Researcher: How does a small helical binder grip a surface where leucine and aromatic side chains lie beside arginines and a histidine? The target is the Killer toxin Kp4 domain-containing protein from Blastomyces, and the binder has 65 residues.

Target sequence: MKITTILSTAALALLSTSTSTTALGTNCRGKDECNTTGCQLSELEATIARMPTYKKFKPGQEIACCTPGTPNGNGNGNGNGRGRLCAYTQHTNSEIPVLQLRHYVRGLYRHGCRRCGSFAFDGRDVFNGELTVDYRG

Starting binder: LLEAVRELMKRGDLDEADRVMETLLPIVDYMLARGDVPHEVVMTVIRAVLMLDDFIRKERKRRGQ

Predicted starting complex, target first:
């Protein structure tokens, strides 16, 4: 029996199993400034989608950031709420490839997050590793 | 799926690894686009792709390809 046939059949069978992820610890929490920024999670998703698929990011390294500002996207005005939304990993010692990060950021969006949030790598507990999107000054 | 990938890597079958990768890559793209695939399923397929990519690159370098 061909290994290719087995792998293809197994992948298709897995797709047929429908269940929603109930990830304990995946959340849309973040700093209050997340709600005042014009920067959105979808911007970070698009940036990560354009990155090389197998590029790796170190623990805590800023993977992608977007700069909040006026609707035209230029600089910040004067006042509170300045800063960026950045994606980075926490509670991990491993470099994480972009292919996994694409899944994680989409998972945040599908969980209901629009700006900030934390996605648990194992779908259960952020303390076993997470992708974090949060406000940074 | 991961057991099959490990067996493939043990045998050093680069041609089969290439064929499996050609099958898996569109599946990953489809799964990421849908969003209704369980997290554990997506992670399993992603892990298989990453293992195969690493194997193929190293094996080609070893063979001078």
């Amino acid at each position: 029996m061909k290994i290719t046939t087995i792998l293809s059949t197994a992948a298709l069978a897995l797709l047929s199993t429908s269940t929603s992820t109930t990830a304990l610890g995946t959340n849309c929490r973040g700093k209050d400034e997340c709600n005042t920024t014009g920067c959105q999670l979808s911007e970070l998703e698009a940036t990560i989608a354009r990155m090389p698929t197998y590029k790796k990011f170190k623990p805590g390294q800023e993977i992608a950031c977007c700069t909040p500002g006026t609707p035209n996207g230029n600089g910040n005005g004067n006042g509170n709420g300045r800063g960026r939304l950045c994606a980075y990993t926490q509670h991990t010692n491993s470099e994480i490839p972009v292919l996994q990060l694409r899944h994680y950021v989409r998972g945040l969006y599908r969980h209901g997050c629009r700006r900030c949030g934390s996605f648990a790598f194992d779908g259960r507990d952020v303390f076993n590793g997470e992708l974090t999107v949060d406000y940074r000054g | 799926l991961l057991e099959a990938v490990r067996e493939l890597m043990k045998r050093g079958d680069l041609d089969e690894a290439d064929r499996v990768m050609e099958t898996l890559l569109p599946i990953v793209d489809y799964m990421l686009a849908r969003g209704d695939v369980p997290h554990e399923v997506v992670m399993t397929v992603i892990r298989a792709v990453l293992m195969l990519d690493d194997f193929i690159r190293k094996e080609r370098k070893r063979r001078g390809q």

Modeller: It must cover greasy patches while accommodating polar groups that are costly to bury. All structures and binding effects here are computed rather than measured. Each design is compared with the current lead, initially the starting binder, and mutations are always in the binder.

Researcher: What does V28->Y/P38->S/I46->W do? V28 grazes target L99, P38 meets target T19, and I46 lies against target L99, Q100 and H103.

Modeller: It is predicted to be strongly deleterious, with no reliable binding mode. Tryptophan may overfill the space at 46, though any of the three could be responsible.

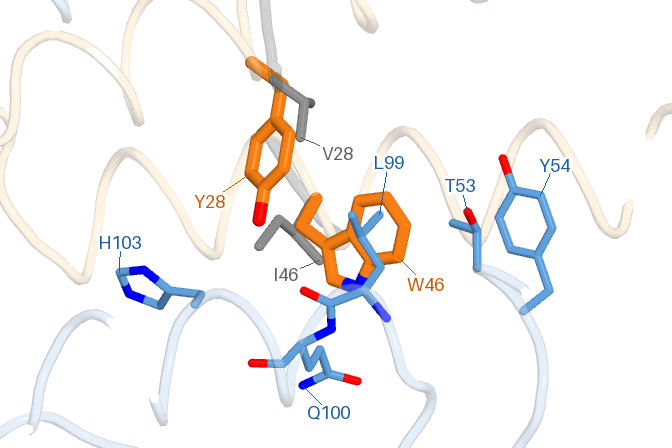
I46->W and V28->Y overlaid on the earlier pose near target L99, Q100 and H103, with old side chains gray, new ones orange and target residues blue. Throughout, dashed lines are the polar contacts of just the one model drawn; some don't hold up in repeat predictions, and the text doesn't count them.

Researcher: And R11->Q/G35->L/D36->E? R11 brushes target I3, G35 brushes target R110, and D36 has no steady partner.

Modeller: This is computed to be unfavorable, and the placement becomes uncertain. Such faint contacts explain little, although the binder's loop may need glycine's flexibility.

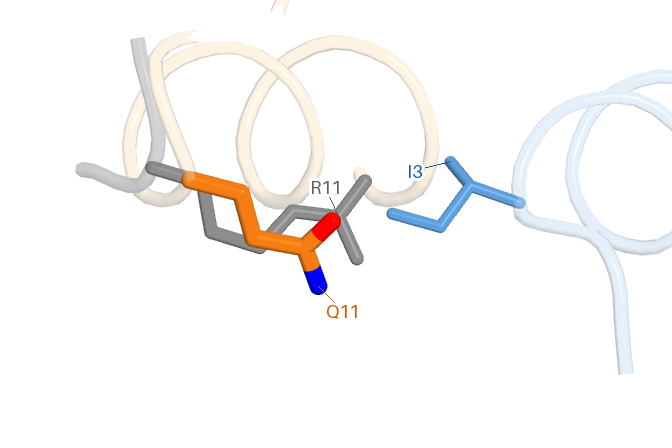
R11->Q overlaid on the earlier pose beside target I3.

Researcher: Take Y30->D/L32->I/M43->K. Y30 has no stable contact, L32 touches target H103 and hydrogen-bonds to target R106 through its backbone, and M43 rests on target H103 and Y104.

Modeller: The combination is predicted to be highly deleterious, leaving no dependable complex. Burying lysine against those rings could be costly, but that mutation isn't isolated.

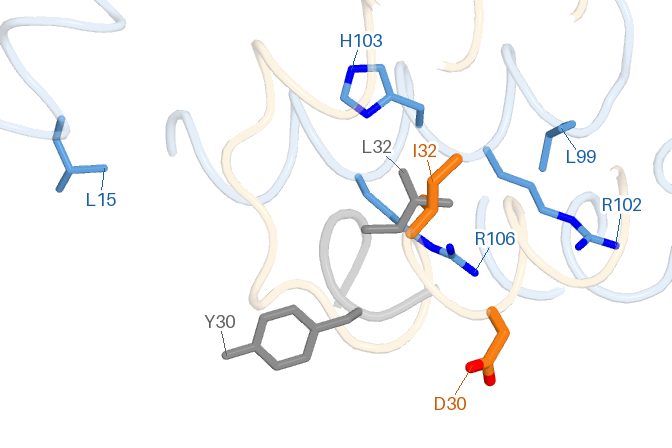
L32->I and Y30->D near target R102, H103 and R106.

Researcher: What about L1->Y/L32->F/D53->I? L1 contacts target L7, L32 sits by target H103 and R106, and D53 leans on target Y54.

Modeller: The computed effect is very unfavorable, and the binder finds no convincing position. Phenylalanine might crowd the target helix, or isoleucine might suit the interface's edge poorly.

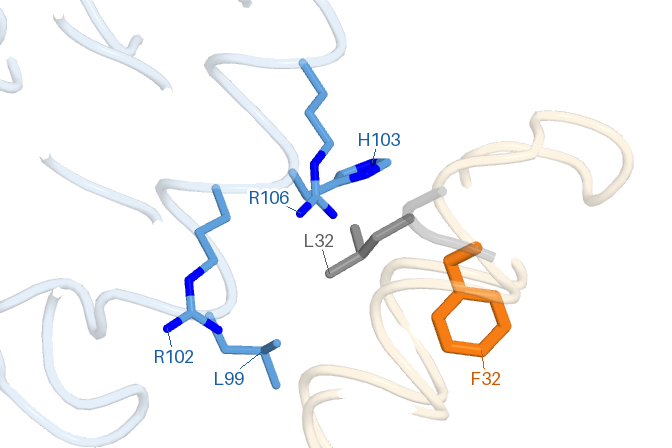
L32->F beside target L99, R102, H103 and R106.

Researcher: How does V42->R fare? The valine, in helix 3, sits against target H103.

Modeller: That one mutation is predicted to be severely deleterious, with no trustworthy docking. Arginine is probably too long for the spot, and it brings positive charge near target R106.

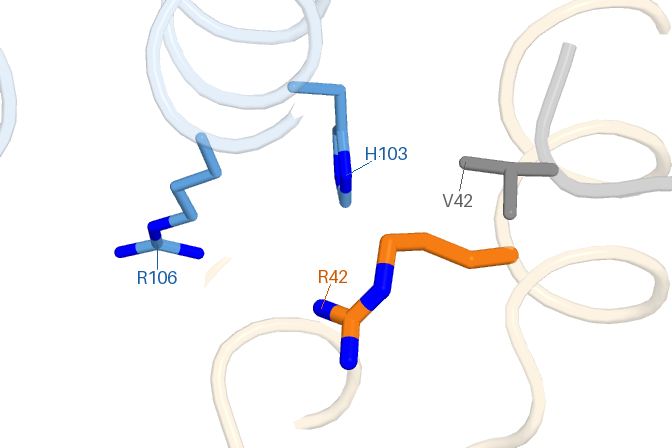
V42->R beside target H103 and R106.

Researcher: Consider P38->E/M43->I/L50->F. P38 touches target T19, M43 covers target H103 and Y104, and L50 nestles among target Y54, P97 and Q100.

Modeller: Together they are computed to be strongly unfavorable, and no clear pose emerges. Positions 43 and 50 stay hydrophobic, so shape may matter there, but losing the proline is another suspect.

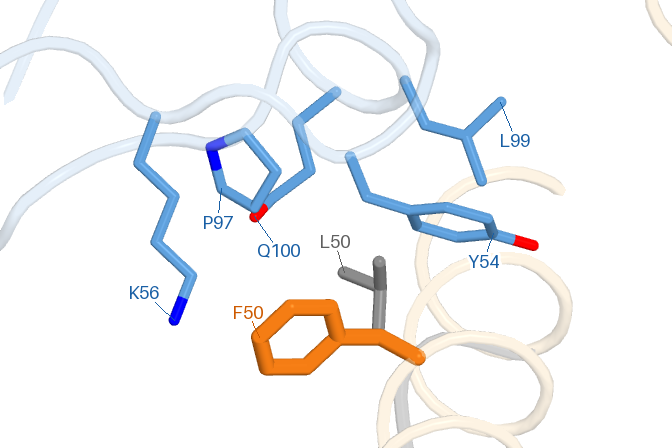
L50->F overlaid on the earlier pose near target Y54, P97, L99 and Q100.

Researcher: What of L32->I by itself? This helix 2 leucine contacts target H103, with its backbone bonded to target R106.

Modeller: It is predicted to be beneficial and becomes the current lead. Isoleucine touches target R102, H103 and R106, while binder A33 gains a backbone hydrogen bond to R106 and binder E16 leaves target I3. Branching nearer the backbone seems to fit the arginines' hydrocarbon stems better. The earlier setback involving this mutation therefore probably comes from Y30->D or M43->K.

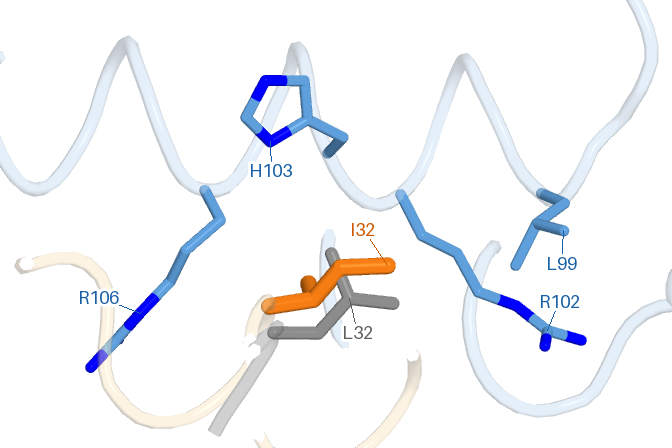
L32->I beside target R102, H103 and R106.

Researcher: On that background, what does E7->R/A33->E/R34->T do? E7 has no steady partner, A33 has its backbone bond to target R106, and R34 skims target R106 and R110.

Modeller: The set is computed to be favorable, so all three join the current lead. The E33 backbone bonds to both target arginines, T34 just brushes target R110, and R7 stays clear. Adding an acid and removing a positive charge plausibly suits this basic patch, though the credit can't be divided.

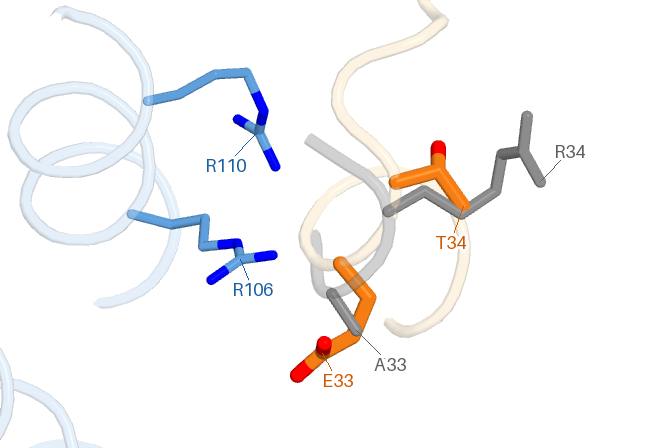
A33->E and R34->T beside target R106 and R110.

Researcher: And L25->A? The leucine, in helix 2, only grazes target Y54.

Modeller: The predicted effect is deleterious. A25 meets target T53, binder M21 gains contact and a backbone bond with target Y54, and binder V28 reaches target L99. These gains don't explain the result; perhaps leucine supports the binder's own fold.

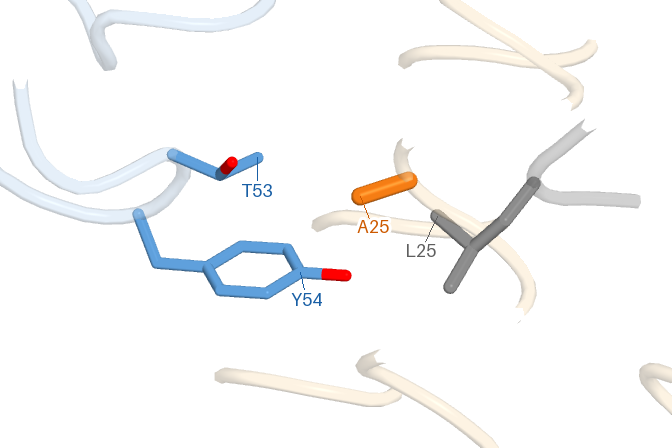
L25->A near target T53 and Y54.

Researcher: Take E33->D/H39->E/V49->L. The E33 backbone bonds to target R106 and R110. H39 hydrogen-bonds to target H103 and the backbone of F121, and touches target F119 and D122. V49 contacts target Y54 and L99.

Modeller: This design is computed to be unfavorable. D33 forms a salt bridge with target R106, but E39 retains only target H103 and L49 only target L99. Binder R57 also approaches the like-charged target K56. The lost contacts may outweigh the bridge, and glutamate seems a poor substitute for a ring near the target's acidic D122.

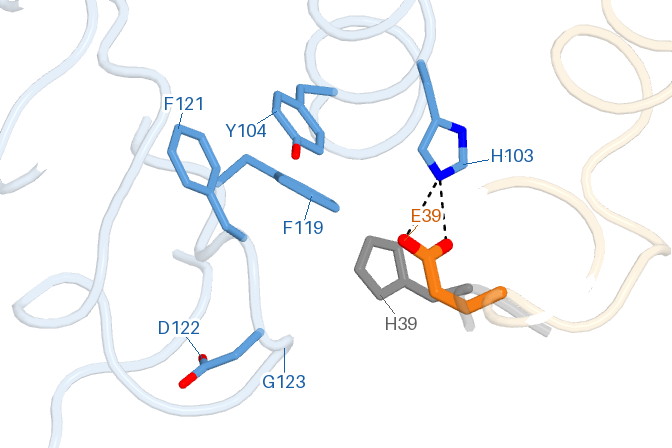
H39->E among target H103, F119, F121 and D122.

Researcher: What about M21->F/I32->M/E33->G? M21 brushes target Y54, I32 lies on target H103 and R106, and the backbones of I32 and E33 bond to the target's arginine patch.

Modeller: It is predicted to be strongly deleterious. M32 keeps its predecessor's contacts, but G33 loses its bonds and F21 has no steady partner. The binder shifts, taking its V49 and L50 off target Y54. Glycine may loosen the end of helix 2, although the other mutations could contribute.

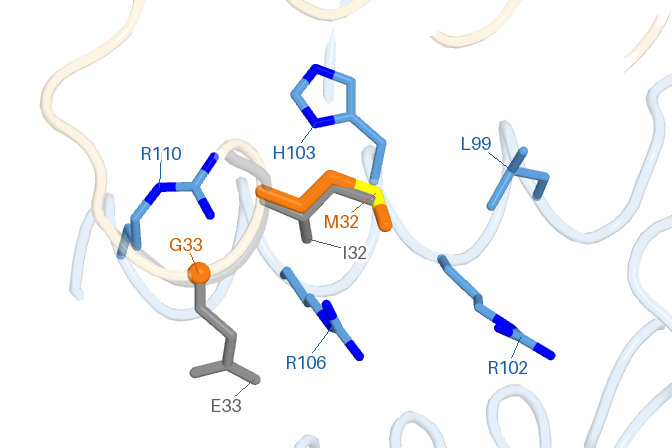
I32->M and E33->G near target H103, R106 and R110, with the old binder overlaid on the new pose.

Researcher: How about E33->L/G35->M/V42->K? E33 bonds through its backbone to target R106 and R110, G35 skims target R110, and V42 touches target H103.

Modeller: The outcome is computed to be very unfavorable, without a credible bound arrangement. Lysine at 42 may repeat arginine's problem, while the binder also gives up an acid and its loop glycine.

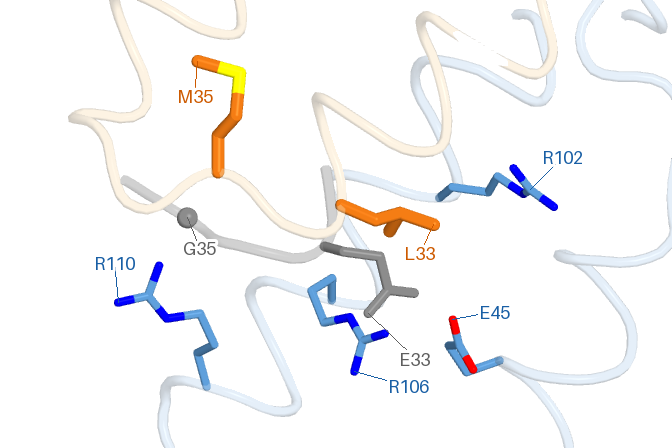
E33->L and G35->M near target R102, R106 and R110.

Researcher: And G35->W/M43->I/D53->I? G35 lies just within reach of target R110, M43 spans target Q100, H103 and Y104, and D53 meets target Y54.

Modeller: These are predicted to be highly deleterious, and the docking is unresolved. All three positions have changed in earlier unfavorable combinations, so blame is uncertain. Isoleucine may lack methionine's flexible reach.

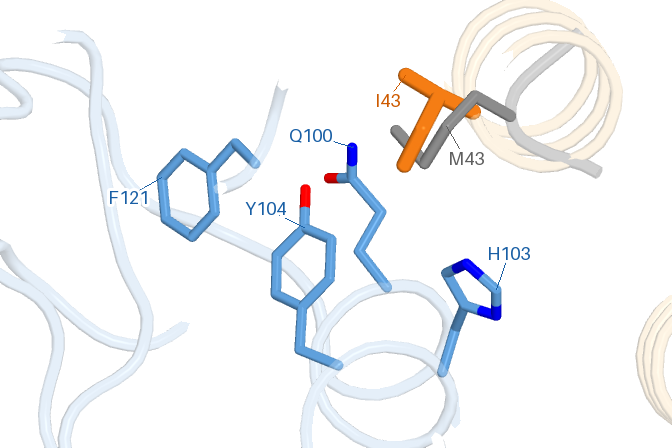
M43->I beside target Q100, H103 and Y104.

Researcher: What does L50->A do? The leucine sits among target Y54, P97, L99 and Q100.

Modeller: It is computed to be sharply unfavorable. Alanine holds no steady contact, the binder moves, and its V49 and D53 lose target Y54. A new salt bridge from binder D29 to target R102 doesn't compensate. Leucine apparently anchors this end by filling a hydrophobic hollow.

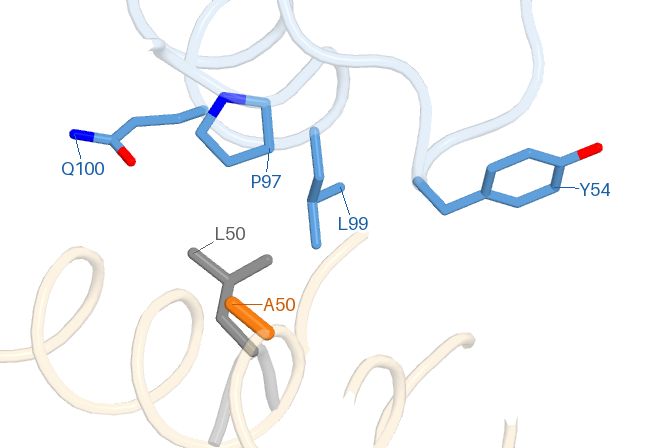
L50->A near target Y54, P97, L99 and Q100.

Researcher: And its neighbor, with V49->D? The valine touches target Y54 and L99.

Modeller: A large deleterious effect is predicted, with no well-defined complex. A carboxylate there would probably shed water without finding a compensating charge.

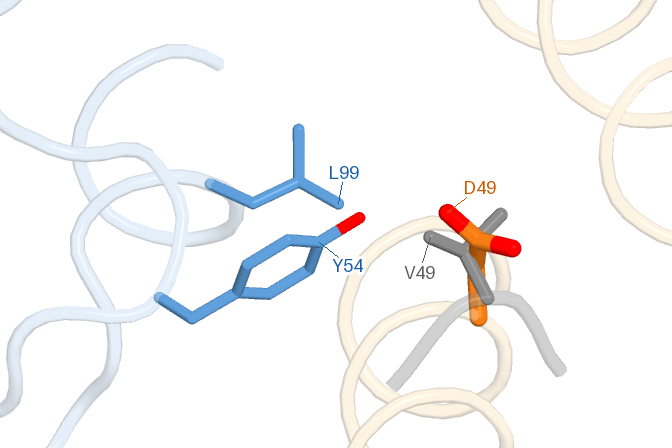
V49->D overlaid on the earlier pose beside target Y54 and L99.

Researcher: Consider I32->T/T34->E/V42->Q. I32 contacts target H103 and R106 and bonds through its backbone to target R110, T34 grazes that arginine, and V42 rests on target H103.

Modeller: The trio is computed to be strongly unfavorable, and no pose is reliable. Threonine offers less hydrophobic surface at 32, and glutamine may be too long at 42, but neither is isolated.

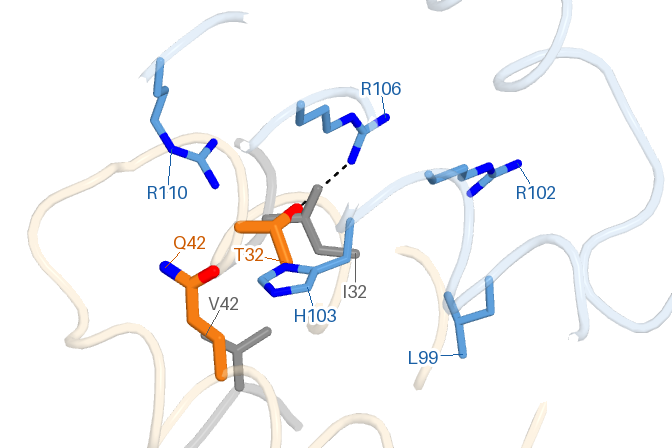
I32->T and V42->Q near target H103, R106 and R110.

Researcher: What about A4->Y/E22->K/V42->T? A4 and E22 have no lasting target contacts, while V42 lies against target H103.

Modeller: This is predicted to be beneficial, and all three pass into the current lead. T42 still touches target H103, while Y4 and K22 stay off the target. Threonine has valine's compact shape, which may be why it fits where longer residues seem not to. The contacts don't reveal which mutation supplies the gain.

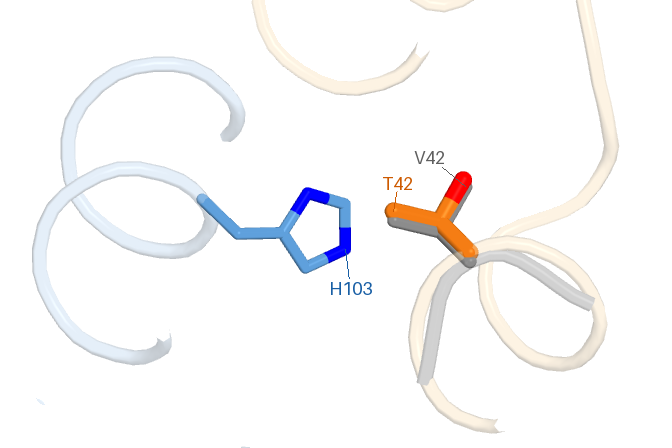
V42->T beside target H103.

Researcher: How does M21->Q/L25->F/E33->S fare? M21 and L25 brush target Y54, and E33 now has both a backbone bond and a salt bridge to target R106.

Modeller: It is computed to be very unfavorable. S33 keeps only the backbone bond, F25 meets target T53, and Q21 has no steady partner. Binder V49 and L50 lose target Y54, and binder I32 loses target R102. Those losses and the missing bridge may outweigh a new one between binder D29 and target R102.

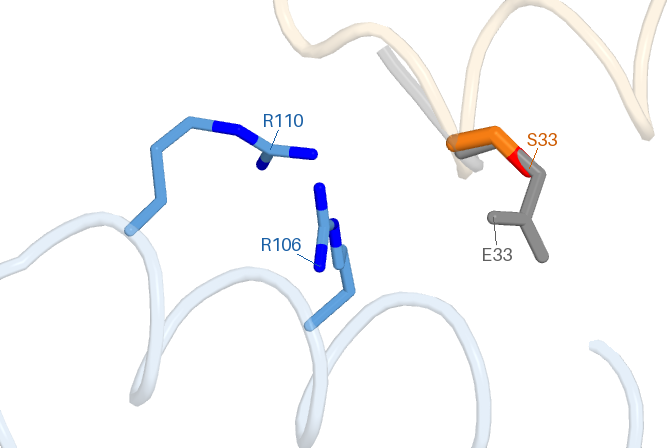
E33->S beside target R106 and R110.

Researcher: And L25->Q/I32->R/E40->T? L25 skims target Y54 and E40 skims target D122. I32 lies along target R102, H103 and R106, with its backbone bonded to target R110.

Modeller: The prediction is strongly deleterious. R32 preserves those contacts but sets its positive charge beside target R102, while Q25 and T40 hold none. Binder V49 and L50 again leave target Y54, and binder T34 loses its backbone bond to target R110. Repulsion is a plausible contributor, as is losing leucine at 25.

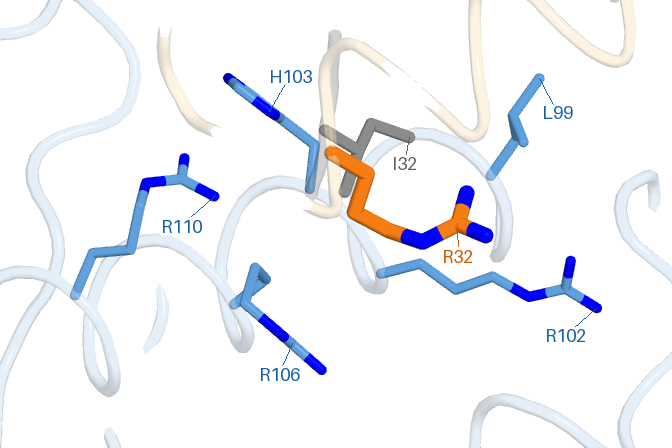
I32->R near target R102, H103 and R106, with the old binder overlaid on the new pose.

Researcher: Which design comes out best overall?

Modeller: The one carrying A4->Y/E7->R/E22->K/L32->I/A33->E/R34->T/V42->T. It is predicted to be far more favorable than the start, with a confidently modelled interface.

Final binder: LLEYVRRLMKRGDLDEADRVMKTLLPIVDYMIETGDVPHEVTMTVIRAVLMLDDFIRKERKRRGQ

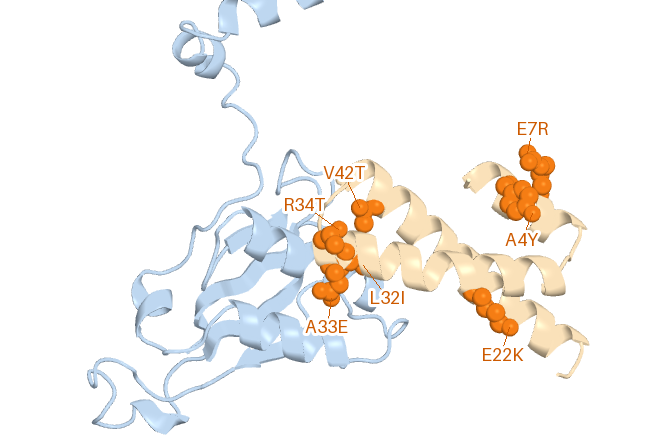
The final complex, with the target pale blue, the binder pale orange and side chains that differ from the start as orange spheres.

Researcher: So what does this target want from a binder?

Modeller: The predictions favor a hydrophobic face on binder helix 3. Leucine at 50 and valine at 49 cover the patch around target Y54 and L99, with D53 at its edge. I46 and M43 continue that face across target Q100, H103 and Y104. Position 42 suits a compact threonine or valine against target H103, and histidine at 39 links that residue to target F119 and F121.

On helix 2, they favor isoleucine at 32, glutamate at 33 pairing with target R106, and backbone bonds from 32 through 34 to target R106 and R110. The support for glutamate, like that for keeping 39, 43, 46 and 53, comes from combined mutations and is less certain.

The clearest things to avoid are arginine at 42, aspartate at 49, and trimming L50 or L25 to alanine. Positive charge at 32 and replacing G35 also look risky. In these predictions, a new salt bridge doesn't rescue a design whose V49 and L50 slip off target Y54.